# A nanobody against an alphaproteobacterial ribonuclease P protein

The nanobody covered a patch of the ribonuclease P protein component from Alphaproteobacteria where a strand and its adjoining loop lay beside a helix. This surface offered backbone groups for hydrogen bonding and hydrophobic side chains bordered by charged ones.

Target sequence: MKIIISLKKQHEFLRVKQQGKKLVTKSFIIQACPPLTEDVAVPRFGFIVTKKNGNAVCRNRIKRRFRALIQGYIKKDPHLPPLDYVIISRAGCIEEPFQDLAKMLEWAFKEYKTLFEKKLLKDDKDR

Starting nanobody: EVQLVESGGGVVQPGGSLRLSCVASRIFIPFIDMAWYRQTPGNQRDWLATIEGSGSTKYADSVKGRFTVSRDNAKNTVYLQMNSLRPEDTALYYCRDEVGDYWGQGTLVTVSS

Computed backbone of the complex, before any changes:
């Protein structure tokens, strides 16, 4: 079972929100950018679930649903780009069917794969 | 560059037809309710048609039977087929993401005798 690595510090969330490439779905917005460190890079995840999504129980349930979705995706496709991702829940997210959230997340991760691959093309430093 | 871009507007004679397109960038529209609106100078934007994520459609009475909204999810695109056009259909036409409140910049339709 794979462990989801979390963003923990406020400045990490803020950096991704400011610099990350934004993708929009019905039930969430996701932003991602490369991590600052060049250590062994793995995908890391932060979740923003505001009080407009309900009480603490509801907000924690939303986070658990996203973690389950991410874990299921990584199990099927272990080549998710090693970016810092922030997922921001939108109104109605808690009521969205799990399978539909999965389709939205699959689309988003495929978009980030394309963006990531473009940034790994030839670099002038290697001339 | 989250955006909606309308196209397909132009000049047409009464009774003619046009097909408008709305292409979404960085918005995954297959589950999103998408809508068409139009605006004449000095007036508010008027709702015309909605296509829900489910595929269900709704129309304003003024266009029912003449306009058809549809979507092509593979192309991330929504369409408005406008038939039997009348001079009063002359307007700037917008598409809208009803969930995220994103608007396009509009495409002009002119129906002149």
């Amino acid at each position: 079972m794979k462990i989801i690595i979390s963003l923990k510090k406020q400045h990490e969330f803020l950096r991704v929100k400011q610099q990350g490439k934004k993708l929009v779905t019905k039930s969430f917005i996701i932003q991602a950018c490369p991590p600052l460190t060049e250590d062994v890079a793995v995908p890391r995840f932060g979740f923003i679930v505001t009080k407009k999504n309900g009480n603490a129980v509801c907000r924690n349930r939303i986070k658990r649903r996203f973690r389950a979705l991410i874990q299921g995706y990584i199990k099927k496709d272990p080549h998710l780009p090693p970016l810092d991702y922030v997922i921001i829940s939108r109104a109605g997210c808690i009521e969205e069917p799990f399978q539909d959230l999965a389709k939205m997340l699959e689309w988003a991760f495929k978009e980030y794969k394309t963006l990531f691959e473009k940034k790994l093309l030839k670099d002038d430093k290697d001339r | 560059e989250v955006q909606l871009v309308e196209s397909g507007g132009g000049v047409v004679q009464p009774g003619g037809s046009l097909r408008l397109s709305c292409v979404a960038s960085r918005i995954f529209i297959p589950f999103i309710d998408m809508a068409w609106y139009r605006q004449t100078p000095g007036n508010q934007r008027d709702w015309l048609a909605t296509i829900e994520g489910s595929g269900s459609t709704k129309y304003a009475d003024s266009v029912k039977g003449r306009f058809t909204v549809s979507r092509d999810n593979a192309k991330n695109t929504v369409y408005l087929q406008m038939n039997s056009l009348r001079p009063e259909d002359t307007a700037l036409y917008y598409c809208r993401d009803e969930v995220g409140d994103y608007w396009g910049q509009g495409t002009l339709v002119t129906v002149s005798s």

All structures and effects on binding were computed, not measured. Numbering ran sequentially along each chain, without an antibody scheme.

Initially, binder CDR1 residues R26 and F28 made backbone hydrogen bonds with target V24. Binder F28 rested on target M104 and W107, and binder F31 on target K26, D100, K103 and M104. Each mutant was built from and compared with the incumbent, the best design so far.

## Mutant 1

F28→Y with F31→E was predicted to be very harmful. No reliable complex emerged, leaving no new contacts to inspect. Glutamate would have put a negative charge where a ring had packed beside target D100, a plausible but unisolated cause.

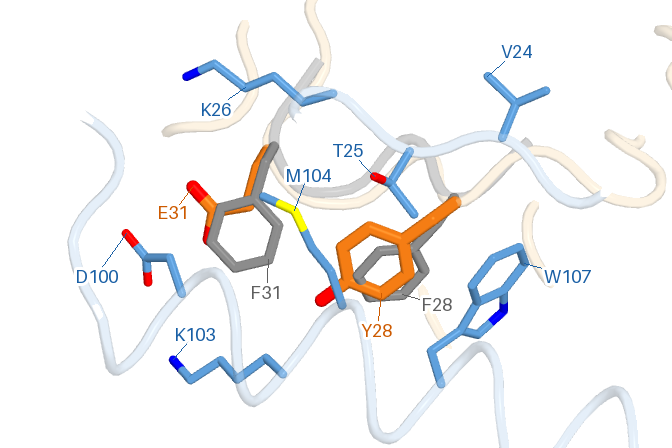
F28→Y and F31→E near target D100, M104 and W107, with old side chains gray, new ones orange and target residues blue. These views use one predicted model apiece and draw its polar contacts as dashes; the text follows the consensus of the predictions, so the two can differ.

## Mutant 2

Pairing F28→Y with F31→D was predicted to be severely damaging. Binder Y28 kept the old contacts and added target T25 and K103. Binder D31, however, lost the ring's packing and sat near target D100, suggesting that charge repulsion compounded the loss.

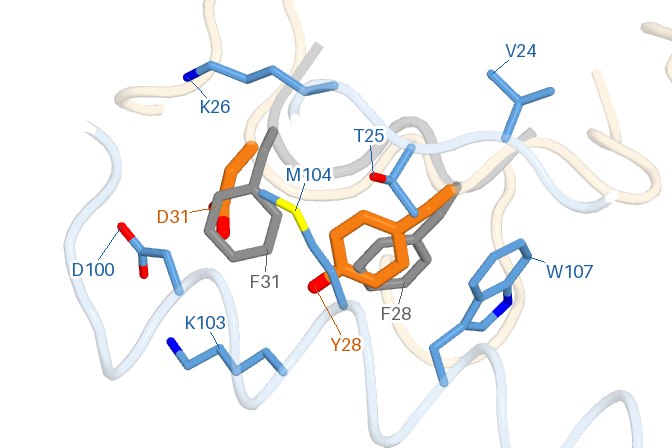
F28→Y and F31→D beside target D100, K103 and M104.

## Mutant 3

F28→Y with V99→T was predicted to be helpful, and both replacements entered the incumbent. Binder Y28 touched the same residues as phenylalanine had, while T99 in CDR3 preserved a backbone hydrogen bond to target R90. These unchanged contacts did not explain the gain.

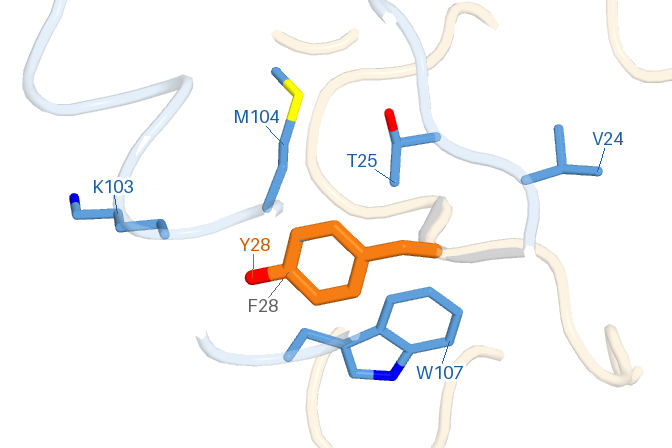
F28→Y among target V24, M104 and W107.

## Mutant 4

For R26→K with I32→T, the prediction was very harmful. The binder's new lysine formed a salt bridge with target E111, but binder T32 scarcely reached target K26, and binder F31 lost its packing there. Those losses may have outweighed the new charge pair.

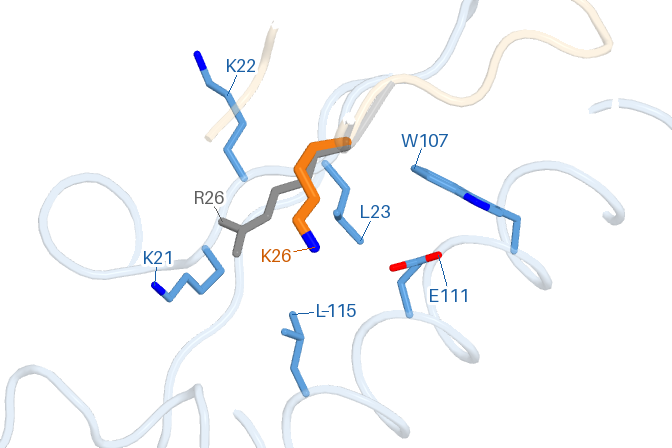
R26→K near target K21, L23 and E111.

## Mutant 5

Y28→W and I32→N together were predicted to be highly damaging. Tryptophan gained target T25 and K103, but asparagine only grazed target K26. Binder F31 also lost target K103, and binder T99 its bond to target R90, so the larger ring may have displaced neighbouring contacts.

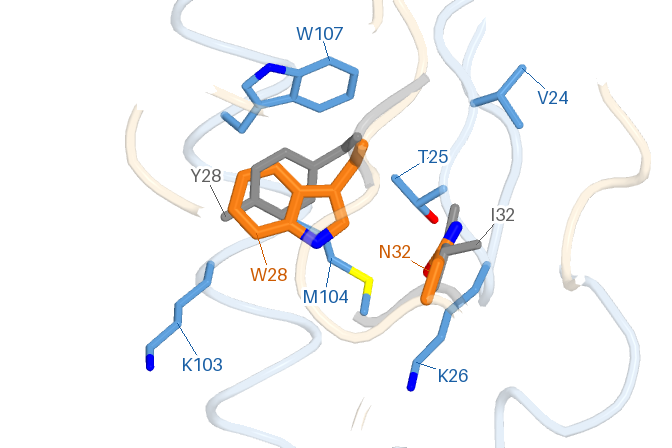
Y28→W and I32→N with target K26, K103 and W107.

## Mutant 6

Combining I27→T with Y28→W was predicted to be very harmful. Threonine added a hydrogen bond to the target V24 backbone, and tryptophan reached target K103. Yet binder V2, F31 and T99 lost contacts with target K22, K26 and R90, respectively. Local gains again seemed to disturb the wider fit.

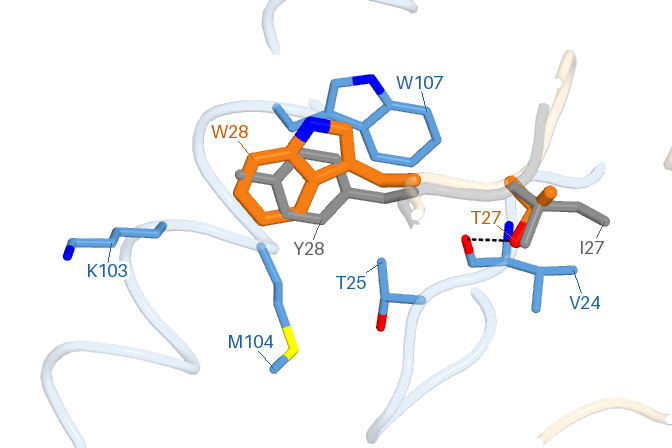
I27→T and Y28→W beside target V24, K103 and W107.

## Mutant 7

On its own, Y28→R was predicted to be severely damaging. The nanobody had no dependable placement. A flexible cation probably substituted poorly for the ring against target M104 and W107, especially with target K103 nearby.

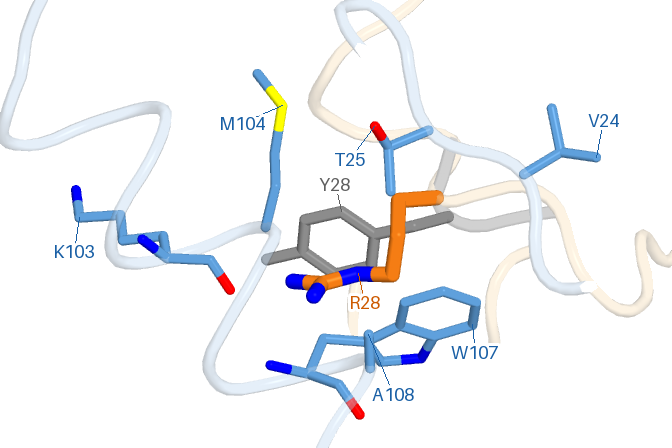
Y28→R overlaid on the earlier design's pose, near target K103, M104 and W107.

## Mutant 8

The mutant carrying Y28→K and G100→R was predicted to be very harmful to binding. It gave no credible complex. Lysine removed the ring from target M104 and W107, while arginine replaced a glycine that had brushed target R90. Either positive charge could have been unwelcome.

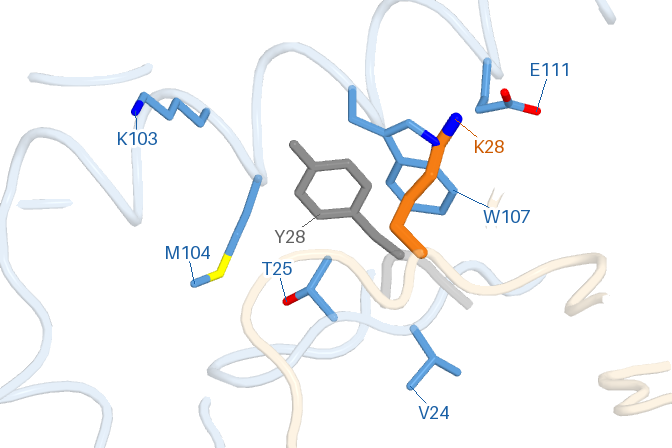
Y28→K overlaid on the earlier design's pose, beside target K103, M104 and W107.

## Mutant 9

F31→W alone was predicted to be highly damaging. No trustworthy binding arrangement was found. Phenylalanine had fitted among target K26, D100, K103 and M104, and that space was perhaps too confined for the larger indole ring.

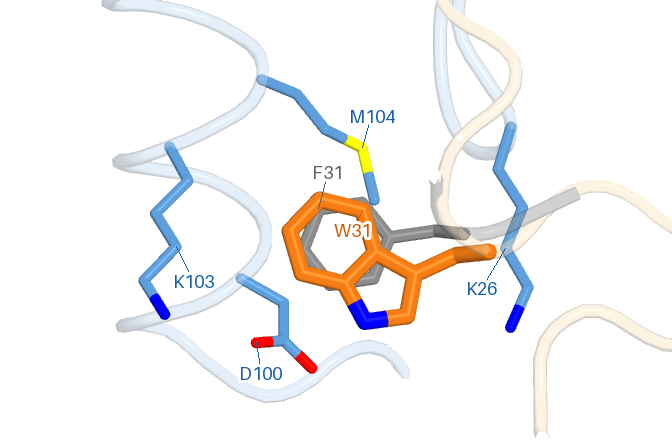
F31→W amid target K26, D100, K103 and M104.

## Mutant 10

The reversion Y28→F was predicted to be harmless, with essentially no change, and the incumbent kept tyrosine. Both rings packed against target M104 and W107, so the hydroxyl appeared dispensable. This pointed to V99→T as the source of the gain in mutant 3.

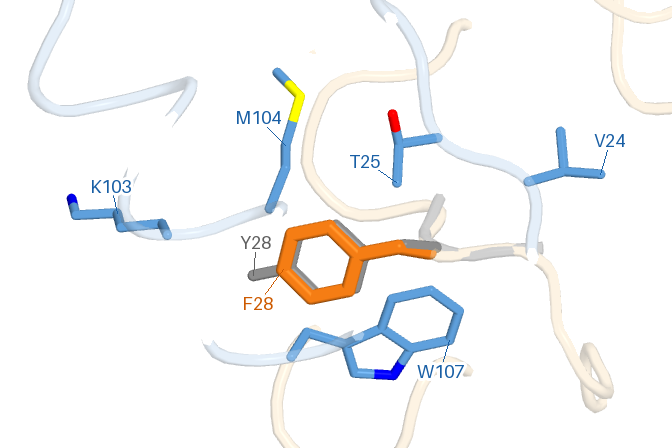
Y28→F next to target V24, M104 and W107.

## Mutant 11

Together, R26→K and Y28→V were predicted to be very damaging. The complex could not be modelled with confidence. Short, branched valine may have covered target M104 and W107 poorly, although the lysine replacement could also have contributed.

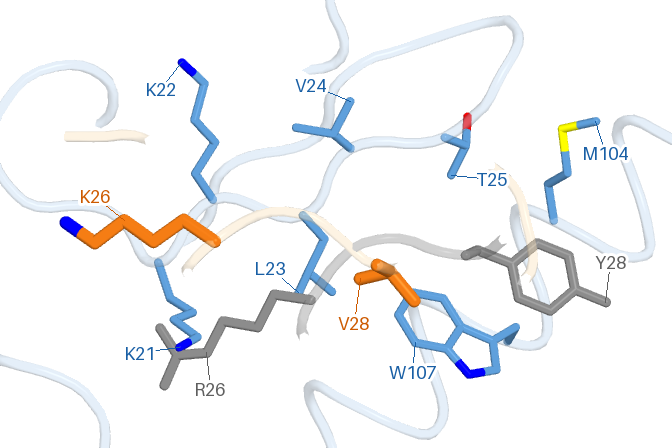
R26→K and Y28→V near target L23, V24 and W107.

## Mutant 12

Y28→H was predicted to be harmful. Histidine retained the backbone bond to target V24 and the packing against M104 and W107, and added target T25. The contacts thus gave no explanation, though a smaller, more polar ring might have buried this patch less favorably.

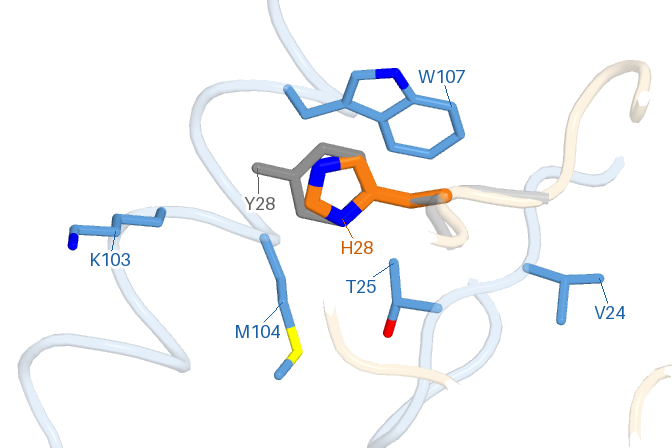
Y28→H with target T25, M104 and W107.

## Mutant 13

I32→L with G53→S was predicted to be advantageous, and both were carried forward. Leucine still leaned on target K26, while binder position 53 in CDR2 made no consistent contact before or after. Target R90 exchanged its hydrogen bond with the binder T99 backbone for a salt bridge with binder D101. That rearrangement may have helped, but neither replacement could be credited alone.

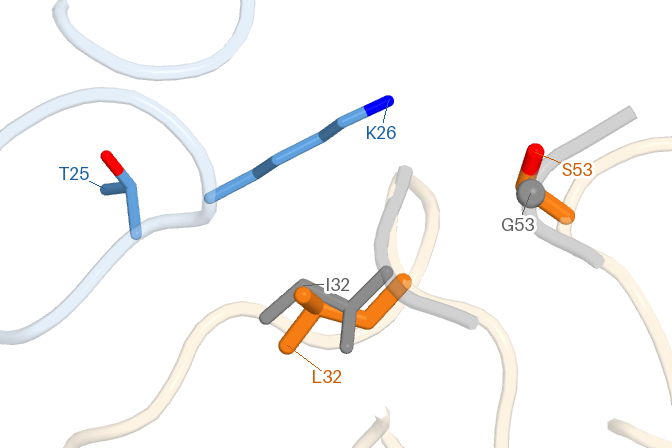
I32→L and G53→S, shown with target T25 and K26.

## Mutant 14

The prediction for Y28→A with D101→E was severely harmful. No convincing placement remained. Alanine removed the ring facing target M104 and W107, and glutamate lengthened the side chain paired with target R90. Their effects could not be separated.

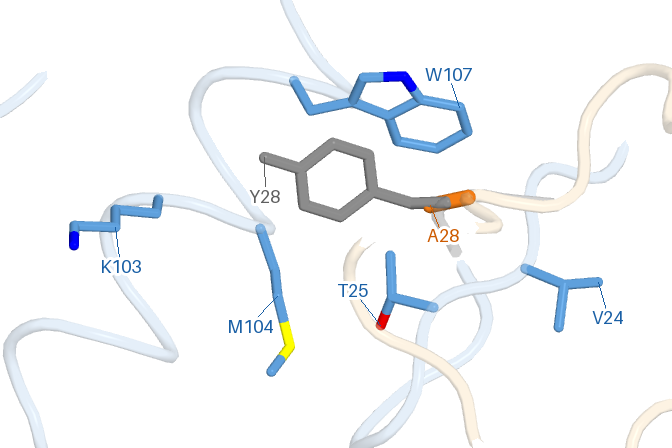
Y28→A beside target V24, M104 and W107.

## Mutant 15

G100→L was predicted to be helpful and joined the incumbent. Where glycine had made no lasting contact, leucine packed against target R90, plausibly using the arginine's hydrocarbon stem. This apparently outweighed losing the binder D101 salt bridge and the contacts of binder V2 and Y102 with target K22 and V24, respectively.

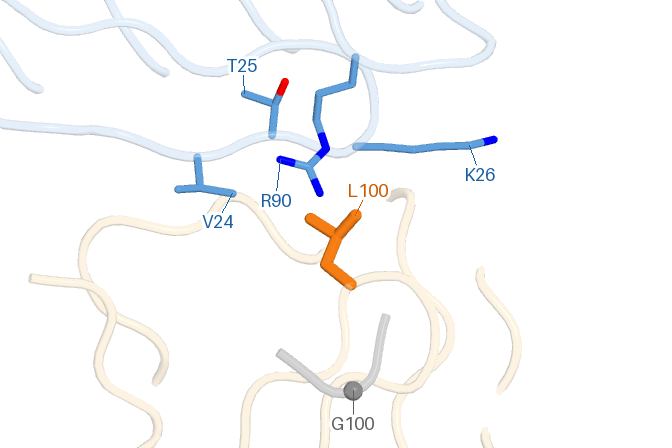
G100→L near target K26 and R90, with the old binder overlaid on the new pose.

## Mutant 16

I27→L alongside Y28→S was predicted to be damaging. Leucine maintained the packing against target V24. Serine kept the backbone bond and touched target T25 and W107, but lost M104. Uncovering that methionine was a possible cause, though neither replacement was tested alone.

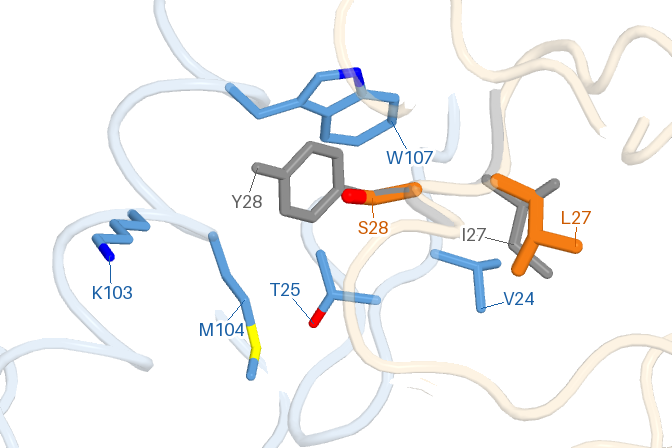
I27→L and Y28→S among target V24, M104 and W107.

## Mutant 17

Introducing I27→W and L100→Y was predicted to be very harmful. Tryptophan still contacted target V24, while the new tyrosine kept target R90, packed against target K26 and hydrogen-bonded to its backbone. Binder Y28 also gained target T25. The richer contacts did not account for the decline, though either bulky ring might have strained the fit.

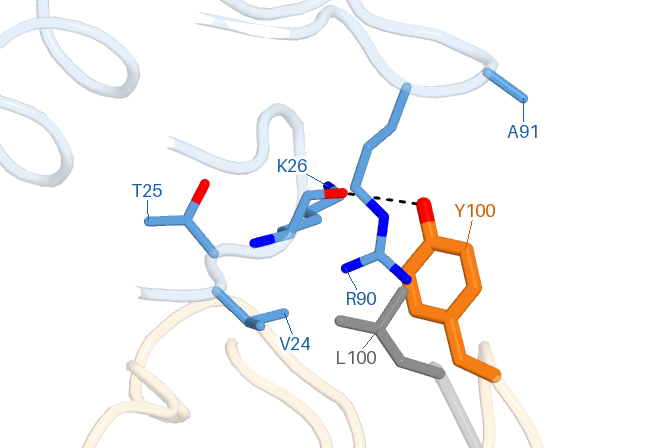
L100→Y beside target K26 and R90.

## Mutant 18

R26→Y with F31→M was predicted to be tolerated, about level with the incumbent, which stayed unchanged. Tyrosine gave up a salt bridge that binder R26 had by then formed with target D124, but removed a like charge near target K21, possibly an even trade. Methionine lost target K26 yet kept D100, K103 and M104, suggesting that a flexible hydrophobe could stand in for the ring.

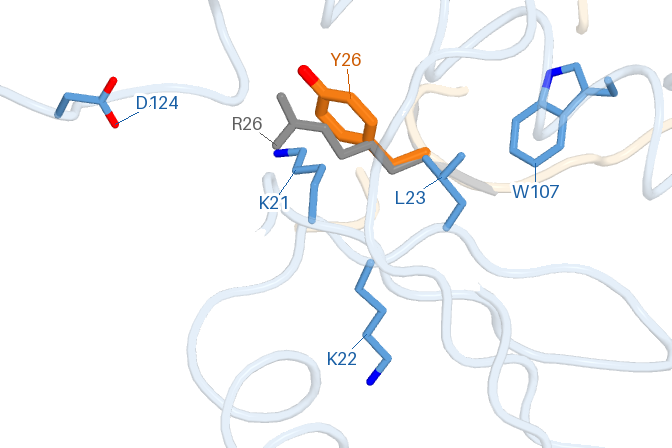
R26→Y near target K21, L23 and D124.

## The final design and the target's preferences

Mutant 15 was the best overall, with predicted binding far better than that of the starting nanobody. It carried F28→Y, I32→L, G53→S, V99→T and G100→L.

Final sequence: EVQLVESGGGVVQPGGSLRLSCVASRIYIPFLDMAWYRQTPGNQRDWLATIESSGSTKYADSVKGRFTVSRDNAKNTVYLQMNSLRPEDTALYYCRDETLDYWGQGTLVTVSS

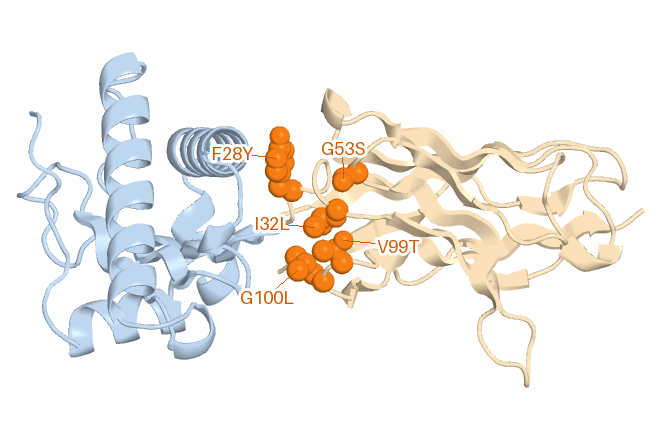
The whole final complex, with the target pale blue, the binder pale orange and side chains differing from the start as orange spheres.

The predictions favored an interface carried by CDR1, with binder positions 26 and 28 bonded to the target V24 backbone and binder I27 packed against that valine. Binder position 28 did best with phenylalanine or tyrosine over target M104 and W107. Position 31 suited phenylalanine, or methionine in the one pairing tried, and position 32 suited leucine or isoleucine against target K26. In CDR3, the predictions favored threonine at 99 and leucine at 100, beside target R90.

They disfavored arginine or histidine at binder position 28 and tryptophan at 31. Paired replacements argued, less directly, against lysine, tryptophan or small residues at 28, acids at 31, small polar residues at 32, and bulky rings at 27 and 100 together. Overall, moderately sized hydrophobic side chains that preserved the CDR1 fit were favored, and additional contacts alone were a poor guide to predicted binding.